Interviewer: This site on the HU domain-containing protein is rich in arginine and glutamine, with little exposed hydrophobic surface. How does a binder hold on to side chains that are so comfortable in water? Here are the sequences.

Target: MVSNYDNKILEVLAEAGEAGMSVHKIARHVFNASNSLFEPIEFEDVRRYVQQYVLRCSRGADALLQNVGQRGIYRLNPNSAQSQQLMLMFRDDEEEPDEGKPGGDDLSLSLF

Starting minibinder: SLKYYNPEEDEAIYKREKRSDKRWLRKQIAAGAGPEAREYFELLRYLVAWGDSDDPELAALLQ

The predicted pose of the binder on its target:
């Protein structure tokens, strides 16, 4: 389960898009996806893991993540080839219903 | 939705979580953090480098 934190963080950030998401909210999503009666975890442990992960992964111009102009807000770095590959990978696994379902999505409207 | 965050609420949460991380980091150091403590140093550098911590005790730990 610990190995799934990294994938879930990236998945959440891919869904958040260019606006990004705060470490607290990322951690809430990871916690909700990973916490169970069979494998109980602590929110603060997850949050601290996420905090260290985004700091580690946002160093450099081609880093996987980048800060979005606000303290604690991060997104996938659109200039990173690695992040683009990850967005395609998670899109294949999760976003197909959303991608093909324009029923109120700003993306569909903004294309016009 | 135009925004996924509220800046005033996020700032309050951010400050609270920094205090929690500072307290946690002090506990790890007092307990003799293991050889994989470099992630603790990244968090320490973050807390000191951005001027969010005026705690000279934490700054001294980077020495």
């Amino acid at each position: 389960m610990v190995s799934n934190y990294d994938n879930k963080i990236l998945e959440v950030l891919a869904e958040a898009g260019e606006a990004g998401m705060s470490v607290h909210k990322i951690a809430r999503h990871v916690f909700n996806a990973s916490n169970s009666l069979f494998e109980p975890i602590e929110f603060e442990d997850v949050r601290r893991y996420v905090q260290q992960y985004v700091l580690r992964c946002s160093r450099g111009a081609d880093a996987l993540l980048q800060n979005v102009g606000q303290r604690g807000i991060y997104r996938l770095n659109p200039n990173s080839a690695q992040s683009q590959q990850l967005m395609l990978m998670f899109r294949d696994d999760e976003e197909e219903p959303d991608e093909g379902k324009p029923g109120g999505d700003d993306l569909s409207l903004s294309l016009f | 939705s135009l925004k996924y965050y509220n800046p005033e609420e996020d700032e309050a949460i951010y400050k609270r979580e920094k205090r929690s991380d500072k307290r946690w980091l002090r506990k790890q150091i007092a307990a003799g953090a293991g050889p994989e403590a470099r992630e603790y140093f990244e968090l320490l550098r973050y807390l000191v480098a951005w001027g969010d911590s005026d705690d000279p005790e934490l700054a001294a730990l980077l020495q």

Designer: It starts with a mix of charge pairing and packing. The binder's first helix lies against target His24, Arg47, Arg48 and Arg71, and its second against Leu55, Arg56 and Arg59. All the structures are computed, and each effect comes from comparing predicted interfaces rather than from measurement.

Interviewer: The first edit is Glu39Arg, in the binder's second helix, where the glutamate forms a salt bridge with target Arg56. Where does it land relative to the start?

Designer: Below it, in the prediction, and the variant has no reliable pose. The likely cause is that an attraction to Arg56 becomes a repulsion. The start remains the working design.

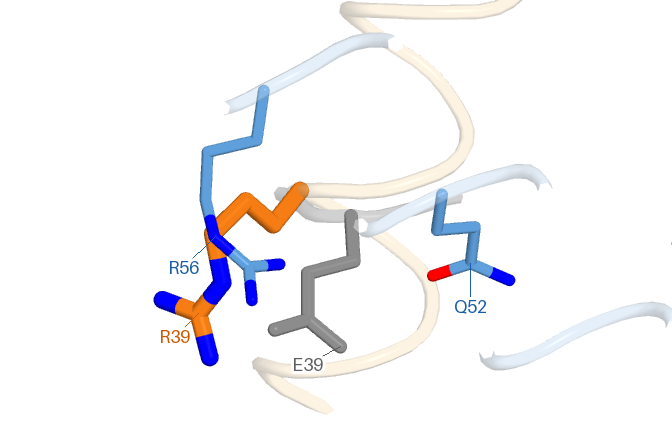
Glu39Arg laid onto the earlier pose, with the old side chain gray, the new one orange, and target Gln52 and Arg56 blue. Only one of the repeated predictions is pictured each time, with dashes for its possible hydrogen bonds; the text counts only contacts that most of the models share.

Interviewer: Binder Asp21, in the first helix, pairs with target Arg47 and Arg48. Does Asp21Glu enhance affinity?

Designer: No, predicted affinity is diminished, and the binder's placement becomes uncertain. The charge is unchanged, so the extra methylene probably puts the carboxylate in a less useful spot.

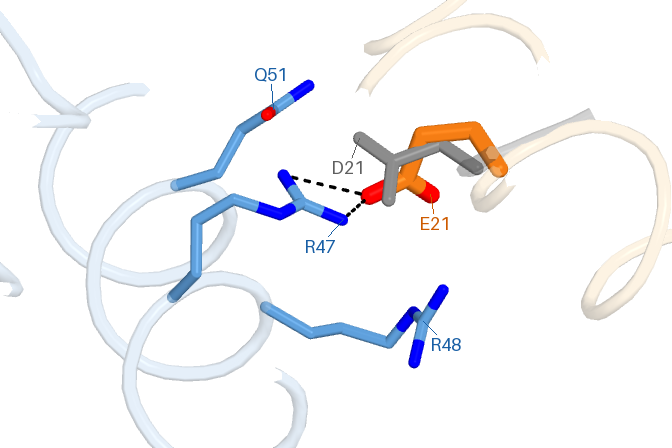
Asp21Glu with target Arg47, Arg48 and Gln51.

Interviewer: Trp24, on the same binder helix, rests against target Arg48. I'm worried Trp24Ser might wreck binding. Should I be?

Designer: Yes, binding is predicted to worsen greatly, with no dependable pose. An indole ring offers arginine a broad, electron-rich face, which a small serine presumably cannot replace.

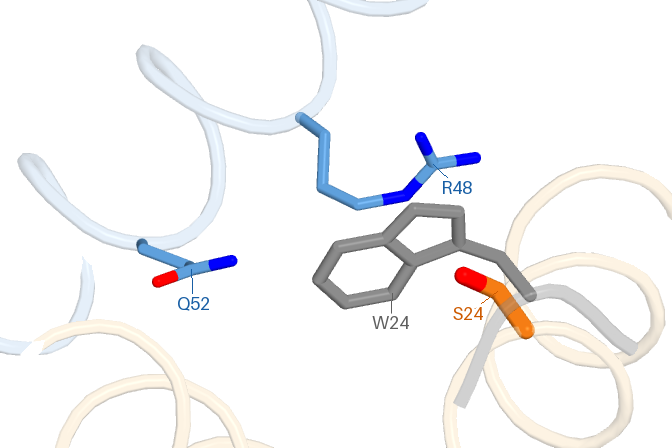
Trp24Ser laid onto the earlier pose, with target Arg48 and Gln52.

Interviewer: Trp50, in the binder's second helix, only grazes target Arg71. Should Trp50Glu be considered a downgrade?

Designer: No, it is computed to be essentially a lateral move, and is not kept. Glu50 finds no lasting partner. The pose shifts, bringing binder Leu43 against target Leu55 and Arg56, and moving binder Tyr46 from Leu55 to Arg59. The tryptophan seems to contribute little.

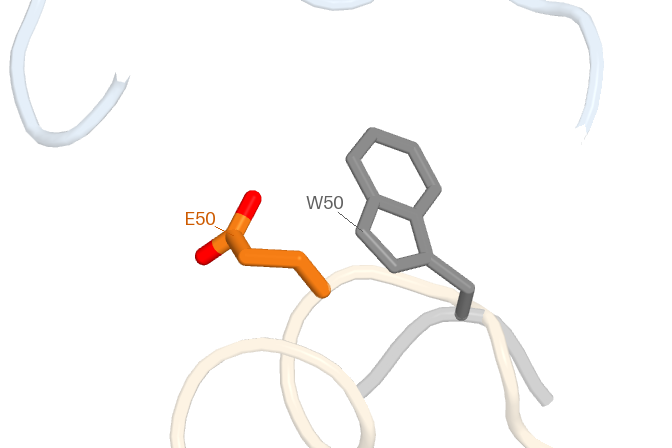
Trp50Glu, with the old binder laid onto the new pose and no target residue near enough to draw.

Interviewer: Asp21Leu replaces the binder's acid at target Arg47 and Arg48 with a hydrocarbon. Where does that land?

Designer: Far below the working design in predicted binding, without a trustworthy pose. Leucine branches much as aspartate does, which suggests that shape cannot stand in for the charge.

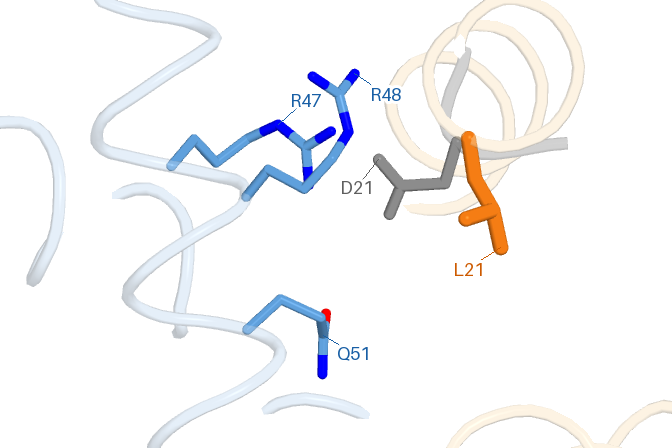
Asp21Leu laid onto the earlier pose, with target Arg47, Arg48 and Gln51.

Interviewer: Ser20, in the binder's first helix, lightly brushes target Glu44, Arg47 and Arg48. Does Ser20Asp improve affinity?

Designer: No, modelled affinity is comparable, so serine stays. Asp20 only skims Arg48. Elsewhere, binder Asp10 pairs with target Lys25 and binder Tyr14 meets target Gly72, to no net benefit. Merely being near arginines is apparently not enough for an acid.

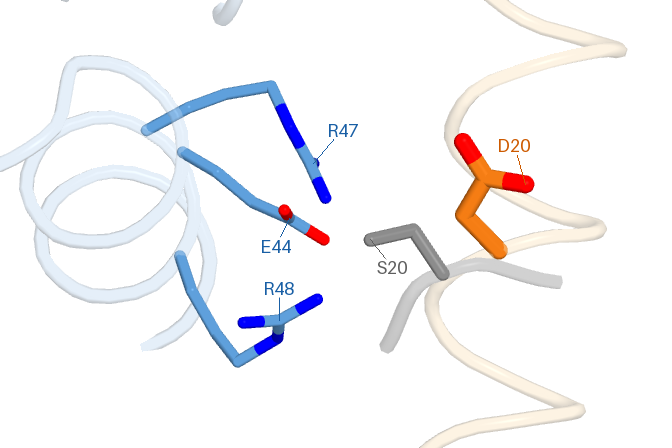
Ser20Asp with target Glu44, Arg47 and Arg48.

Interviewer: Asp21Lys reverses the binder charge that pairs with target Arg47 and Arg48. Should I worry about binding?

Designer: Yes, it is expected to worsen sharply, and no convincing pose emerges. Lysine probably repels the arginines. Together with glutamate and leucine, this suggests that the position needs both negative charge and a short reach.

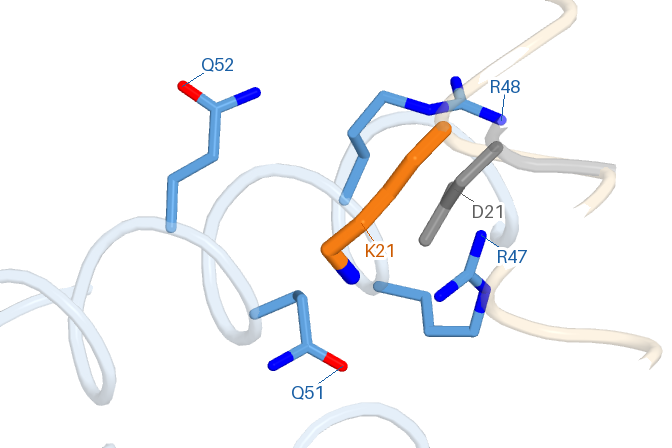
Asp21Lys laid onto the earlier pose, with target Arg47, Arg48, Gln51 and Gln52.

Interviewer: Tyr40, in the binder's second helix, makes faint contact with target Gln52. Is Tyr40Ser a downgrade?

Designer: No, the prediction is a sideways move, and tyrosine stays. Serine touches Gln52 just as faintly, so the ring appears to do little in this pose.

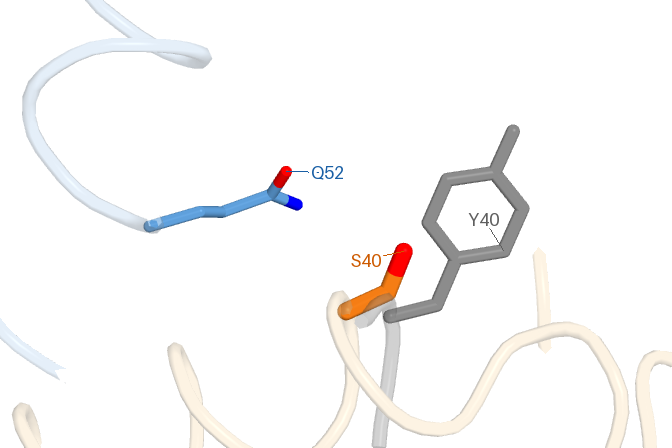
Tyr40Ser with target Gln52.

Interviewer: Trp50Arg replaces the binder tryptophan that grazes target Arg71. Where does it stand against the working design?

Designer: Above it, by prediction, so it becomes the working design. The pose shifts, and Arg50 hydrogen-bonds to target Ser58 and Tyr74 while lying against Asn67. Binder Asp10 gains a salt bridge to target Lys25, although binder Glu17 and Asp21 lose theirs to Arg47 and Arg48, respectively. A long hydrogen-bond donor seems to reach polar groups that tryptophan and glutamate miss.

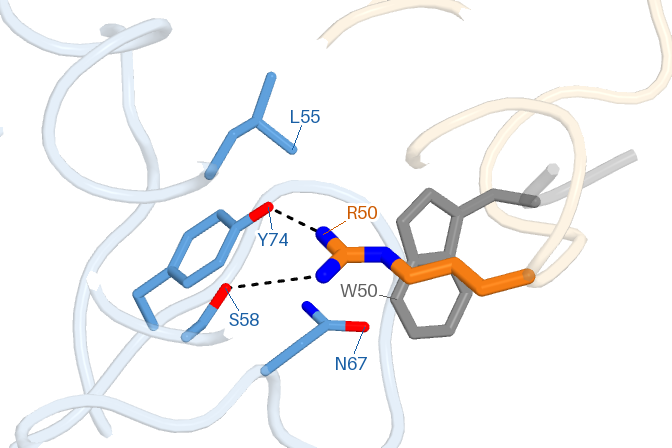
Trp50Arg, with the old binder laid onto the new pose, beside target Leu55, Ser58, Asn67 and Tyr74.

Interviewer: With that arginine engaging target Ser58, Asn67 and Tyr74, does Arg50Val enhance affinity?

Designer: No, computed affinity falls. Valine makes no stable contact, and binder Asp10 loses its bridge to target Lys25. Valine is probably too short, and its side chain cannot form hydrogen bonds.

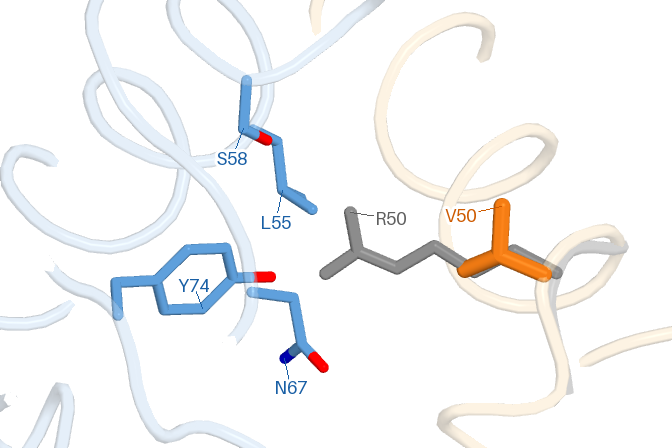
Arg50Val with target Leu55, Ser58, Asn67 and Tyr74.

Interviewer: Tyr46, in the binder's second helix, now lies against target Arg59 and hydrogen-bonds to the backbone of Ser58. Should I fear for binding with Tyr46Glu?

Designer: Yes, it is predicted to weaken. Glu46 does form a salt bridge with Arg59, but binder Arg50 ends up near that same positive charge, and binder Asp21 and Tyr40 lose hydrogen bonds to target Gln51. The new ion pair apparently does not repay the loss of the ring.

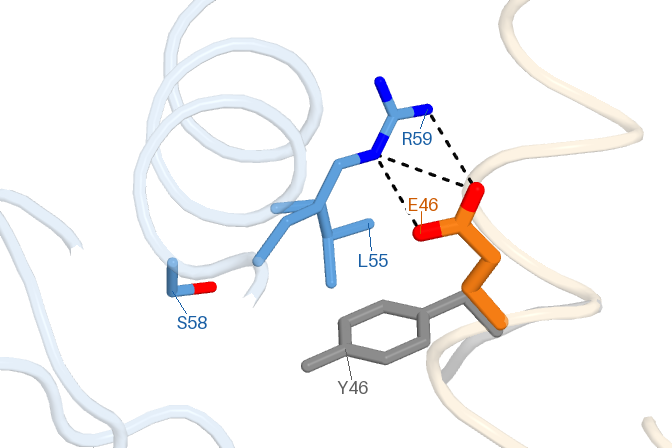
Tyr46Glu with target Leu55, Ser58 and Arg59.

Interviewer: Glu17, in the binder's first helix, hydrogen-bonds to target His24 and nestles against it and Arg47. Should Glu17Asp count as a downgrade?

Designer: No, it is a predicted upgrade, and is carried forward. Asp17 keeps those contacts and adds a salt bridge to Arg47, despite sitting near the like charge of target Glu44. Binder Tyr46 loses its bond to the target backbone. The shorter side chain probably presents its carboxylate better to the arginine.

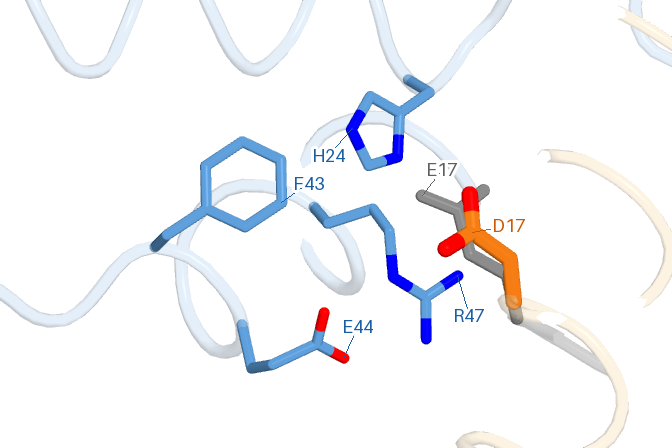
Glu17Asp with target His24, Phe43, Glu44 and Arg47.

Interviewer: At this step binder Tyr46 leans on target Leu55 and Arg59. Where does Tyr46Gln land?

Designer: Far below the working design, as modelled. Gln46 hardly reaches Arg59. Some contacts appear near the binder's N-terminus, but hydrogen bonds to target Gln51 and Tyr74 disappear. As with glutamate, the likely problem is the missing aromatic surface, which may also steady neighbouring contacts.

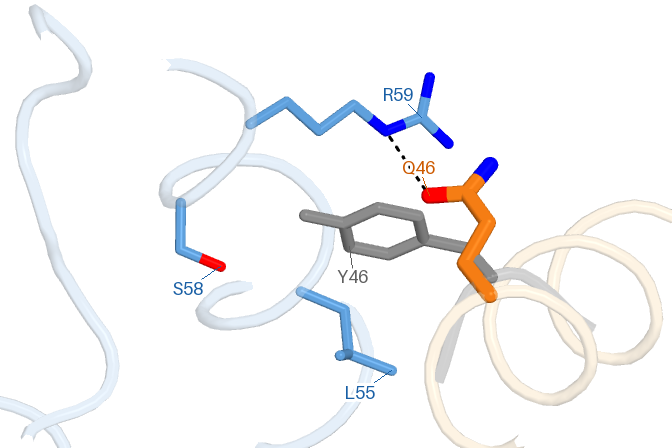
Tyr46Gln with target Leu55, Ser58 and Arg59.

Interviewer: Lys18, in the binder's first helix, hydrogen-bonds to target Gln51 and sits near the positive Arg47. Does Lys18Leu enhance affinity?

Designer: No, predicted affinity is comparable, and the working design is unchanged. Leu18 has no consistent contact, though binder Tyr40 settles against Gln51. Relief from repulsion may roughly cancel the lost hydrogen bond.

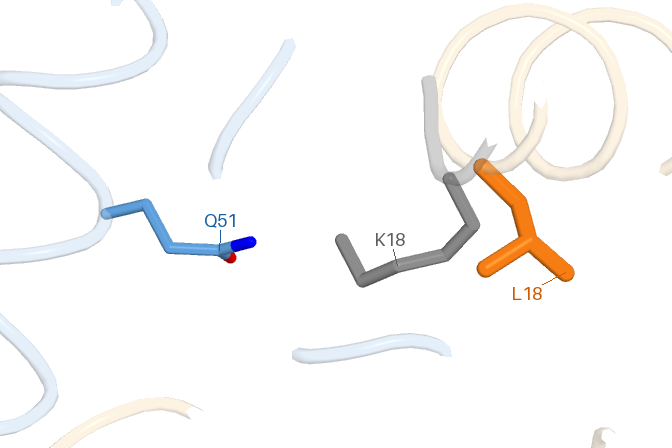
Lys18Leu with target Gln51.

Interviewer: The next step combines Lys18Leu with Lys22Ala. Binder Lys18 again starts beside target Gln51 and Arg47, while Lys22, a helical turn away, has no regular target partner. Should I worry about the pair?

Designer: No, it is predicted to enhance binding greatly, and both edits are kept. Leu18 and binder Tyr40 now sit against Gln51. Binder Asp21 regains its bridge to target Arg48, though it nears Glu44 and gives up its bond to Gln51, and binder Asp17 leaves target His24. Since Lys18Leu alone is neutral, Lys22Ala matters in this background, but it is never tried by itself. Ala22 has no lasting contact to explain that; perhaps less positive charge suits an arginine-rich site.

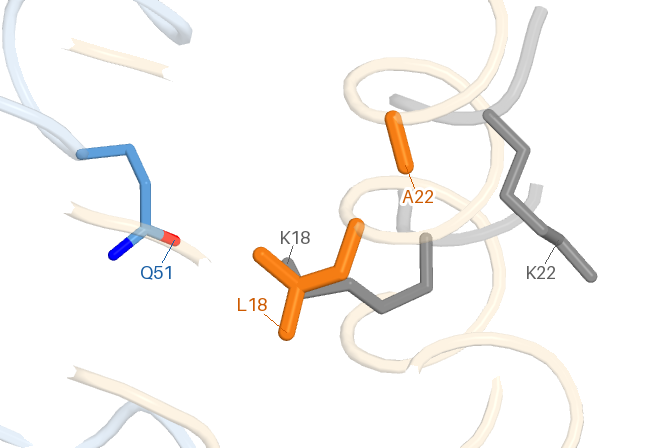
Lys18Leu and Lys22Ala with target Gln51.

Interviewer: Asp52, in a binder loop, hydrogen-bonds to target Tyr74. Is Asp52His a downgrade?

Designer: Yes, a downgrade in the prediction. His52 lies against target Asn67 instead, and the pose shifts. The binder gains contacts with target Gln70 and Arg71, but its Arg50 loses the backbone of Ser58 and its Tyr40 leaves Arg48. The small acceptor probably helps hold this end in register.

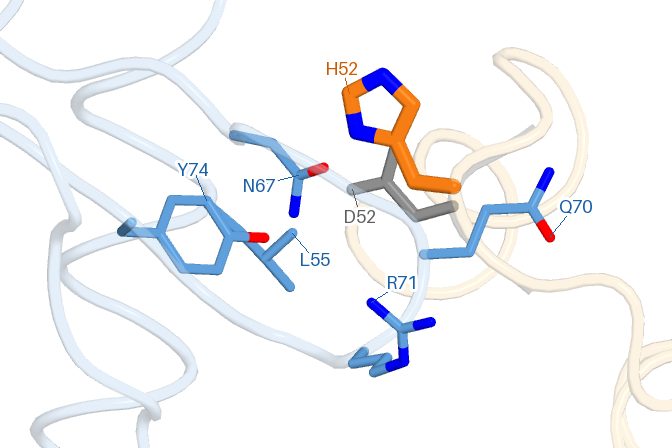
Asp52His with target Leu55, Asn67, Gln70, Arg71 and Tyr74.

Interviewer: Binder Arg50 now hydrogen-bonds to target Tyr74 and to both the side chain and backbone of Ser58. Where does Arg50Trp land?

Designer: Far below the working design in computed binding. Tryptophan finds no firm contact, which supports the idea that this position depends on well-placed hydrogen bonds more than on bulk.

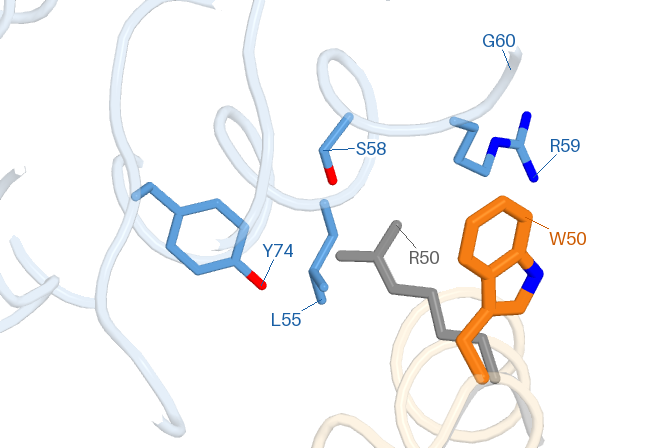
Arg50Trp with target Leu55, Ser58, Arg59, Gly60 and Tyr74.

Interviewer: Binder Tyr40 now spreads across target Arg48, Gln51 and Gln52. Does Tyr40Thr raise affinity?

Designer: No, expected affinity is diminished. Threonine reaches only Gln52. Serine is tolerated here in the starting design, where the ring is hardly engaged, so the tyrosine's value seems to depend on how the surrounding interface sits.

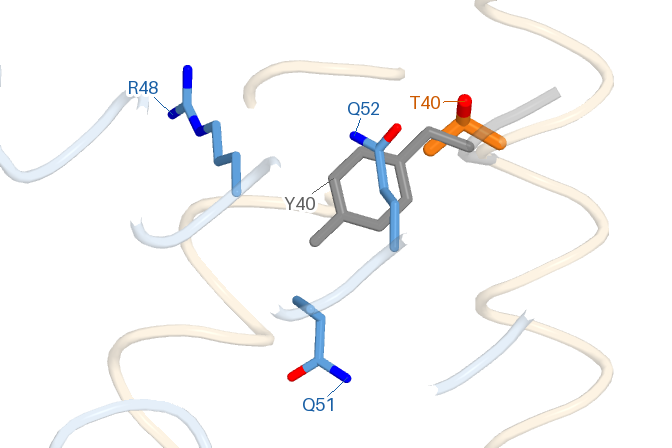
Tyr40Thr with target Arg48, Gln51 and Gln52.

Interviewer: Asp21Tyr comes together with Ser53Asp. Binder Asp21 bridges target Arg47 and Arg48, close to Glu44, and Ser53, in the binder's loop, just brushes target Arg71. Should I be worried?

Designer: Yes, binding is predicted to worsen greatly. Tyr21 lies along target Arg48, Gln51, Gln52 and Leu55 and hydrogen-bonds to Gln52, while Asp53 has no stable partner. The pose shifts, and binder Leu18 and Tyr40 lose their packing against Gln51 and Arg48, respectively. Lost salt bridges would fit the other edits at position 21, but the blame cannot be assigned to either edit alone.

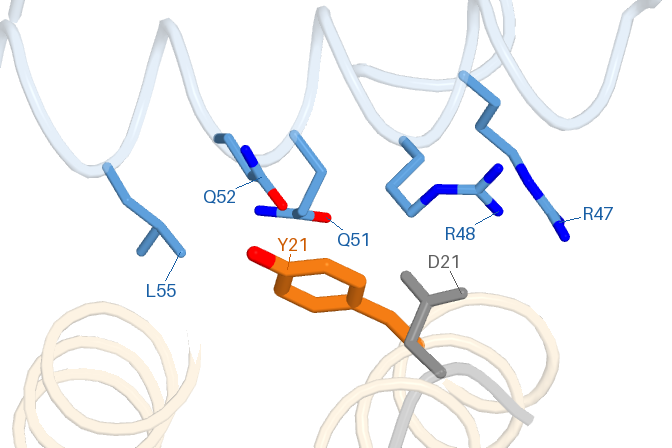
Asp21Tyr with target Arg47, Arg48, Gln51, Gln52 and Leu55.

Interviewer: Which design ranks highest overall?

Designer: The one carrying Glu17Asp, Lys18Leu, Lys22Ala and Trp50Arg. It is predicted to bind far better than the start, with a confidently modelled interface.

Its sequence: SLKYYNPEEDEAIYKRDLRSDARWLRKQIAAGAGPEAREYFELLRYLVARGDSDDPELAALLQ

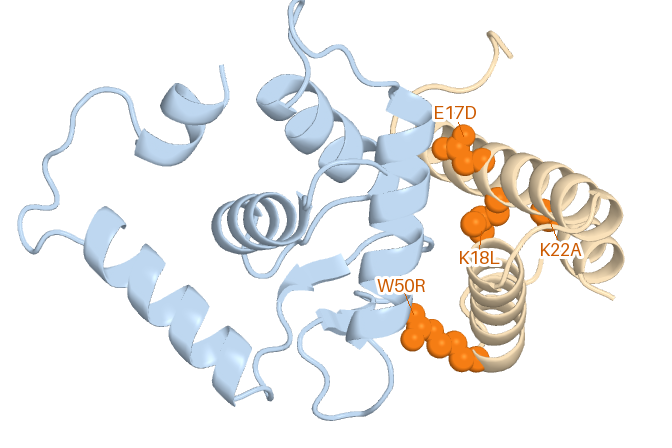
The whole final complex, with the target pale blue, the binder pale orange, and side chains that differ from the start as orange spheres.

Interviewer: So what does this target want from a binder?

Designer: The predictions favor short acids at binder positions 17 and 21, facing target Arg47 and, for position 21, Arg48 too. They favor aromatic rings against the arginines: binder Trp24 and Tyr40 on Arg48, and Tyr46 on Arg59. Position 50 does best with arginine, a long donor reaching target Ser58 and Tyr74, with binder Asp52 also bonding to Tyr74. Leucine at 18 and alanine at 22 are together preferred over lysines. Binder Leu43 and Leu47 cover target Leu55, and binder Asp10 and Asp54 pair with target Lys25 and Arg71, though no edit tests these.

The predictions argue against a positive charge at binder positions 21 or 39, a longer or uncharged side chain at 21, a hydrophobic one at 50, and histidine at 52. They also discourage trading a well-packed ring for a smaller polar residue, even one that gains a salt bridge.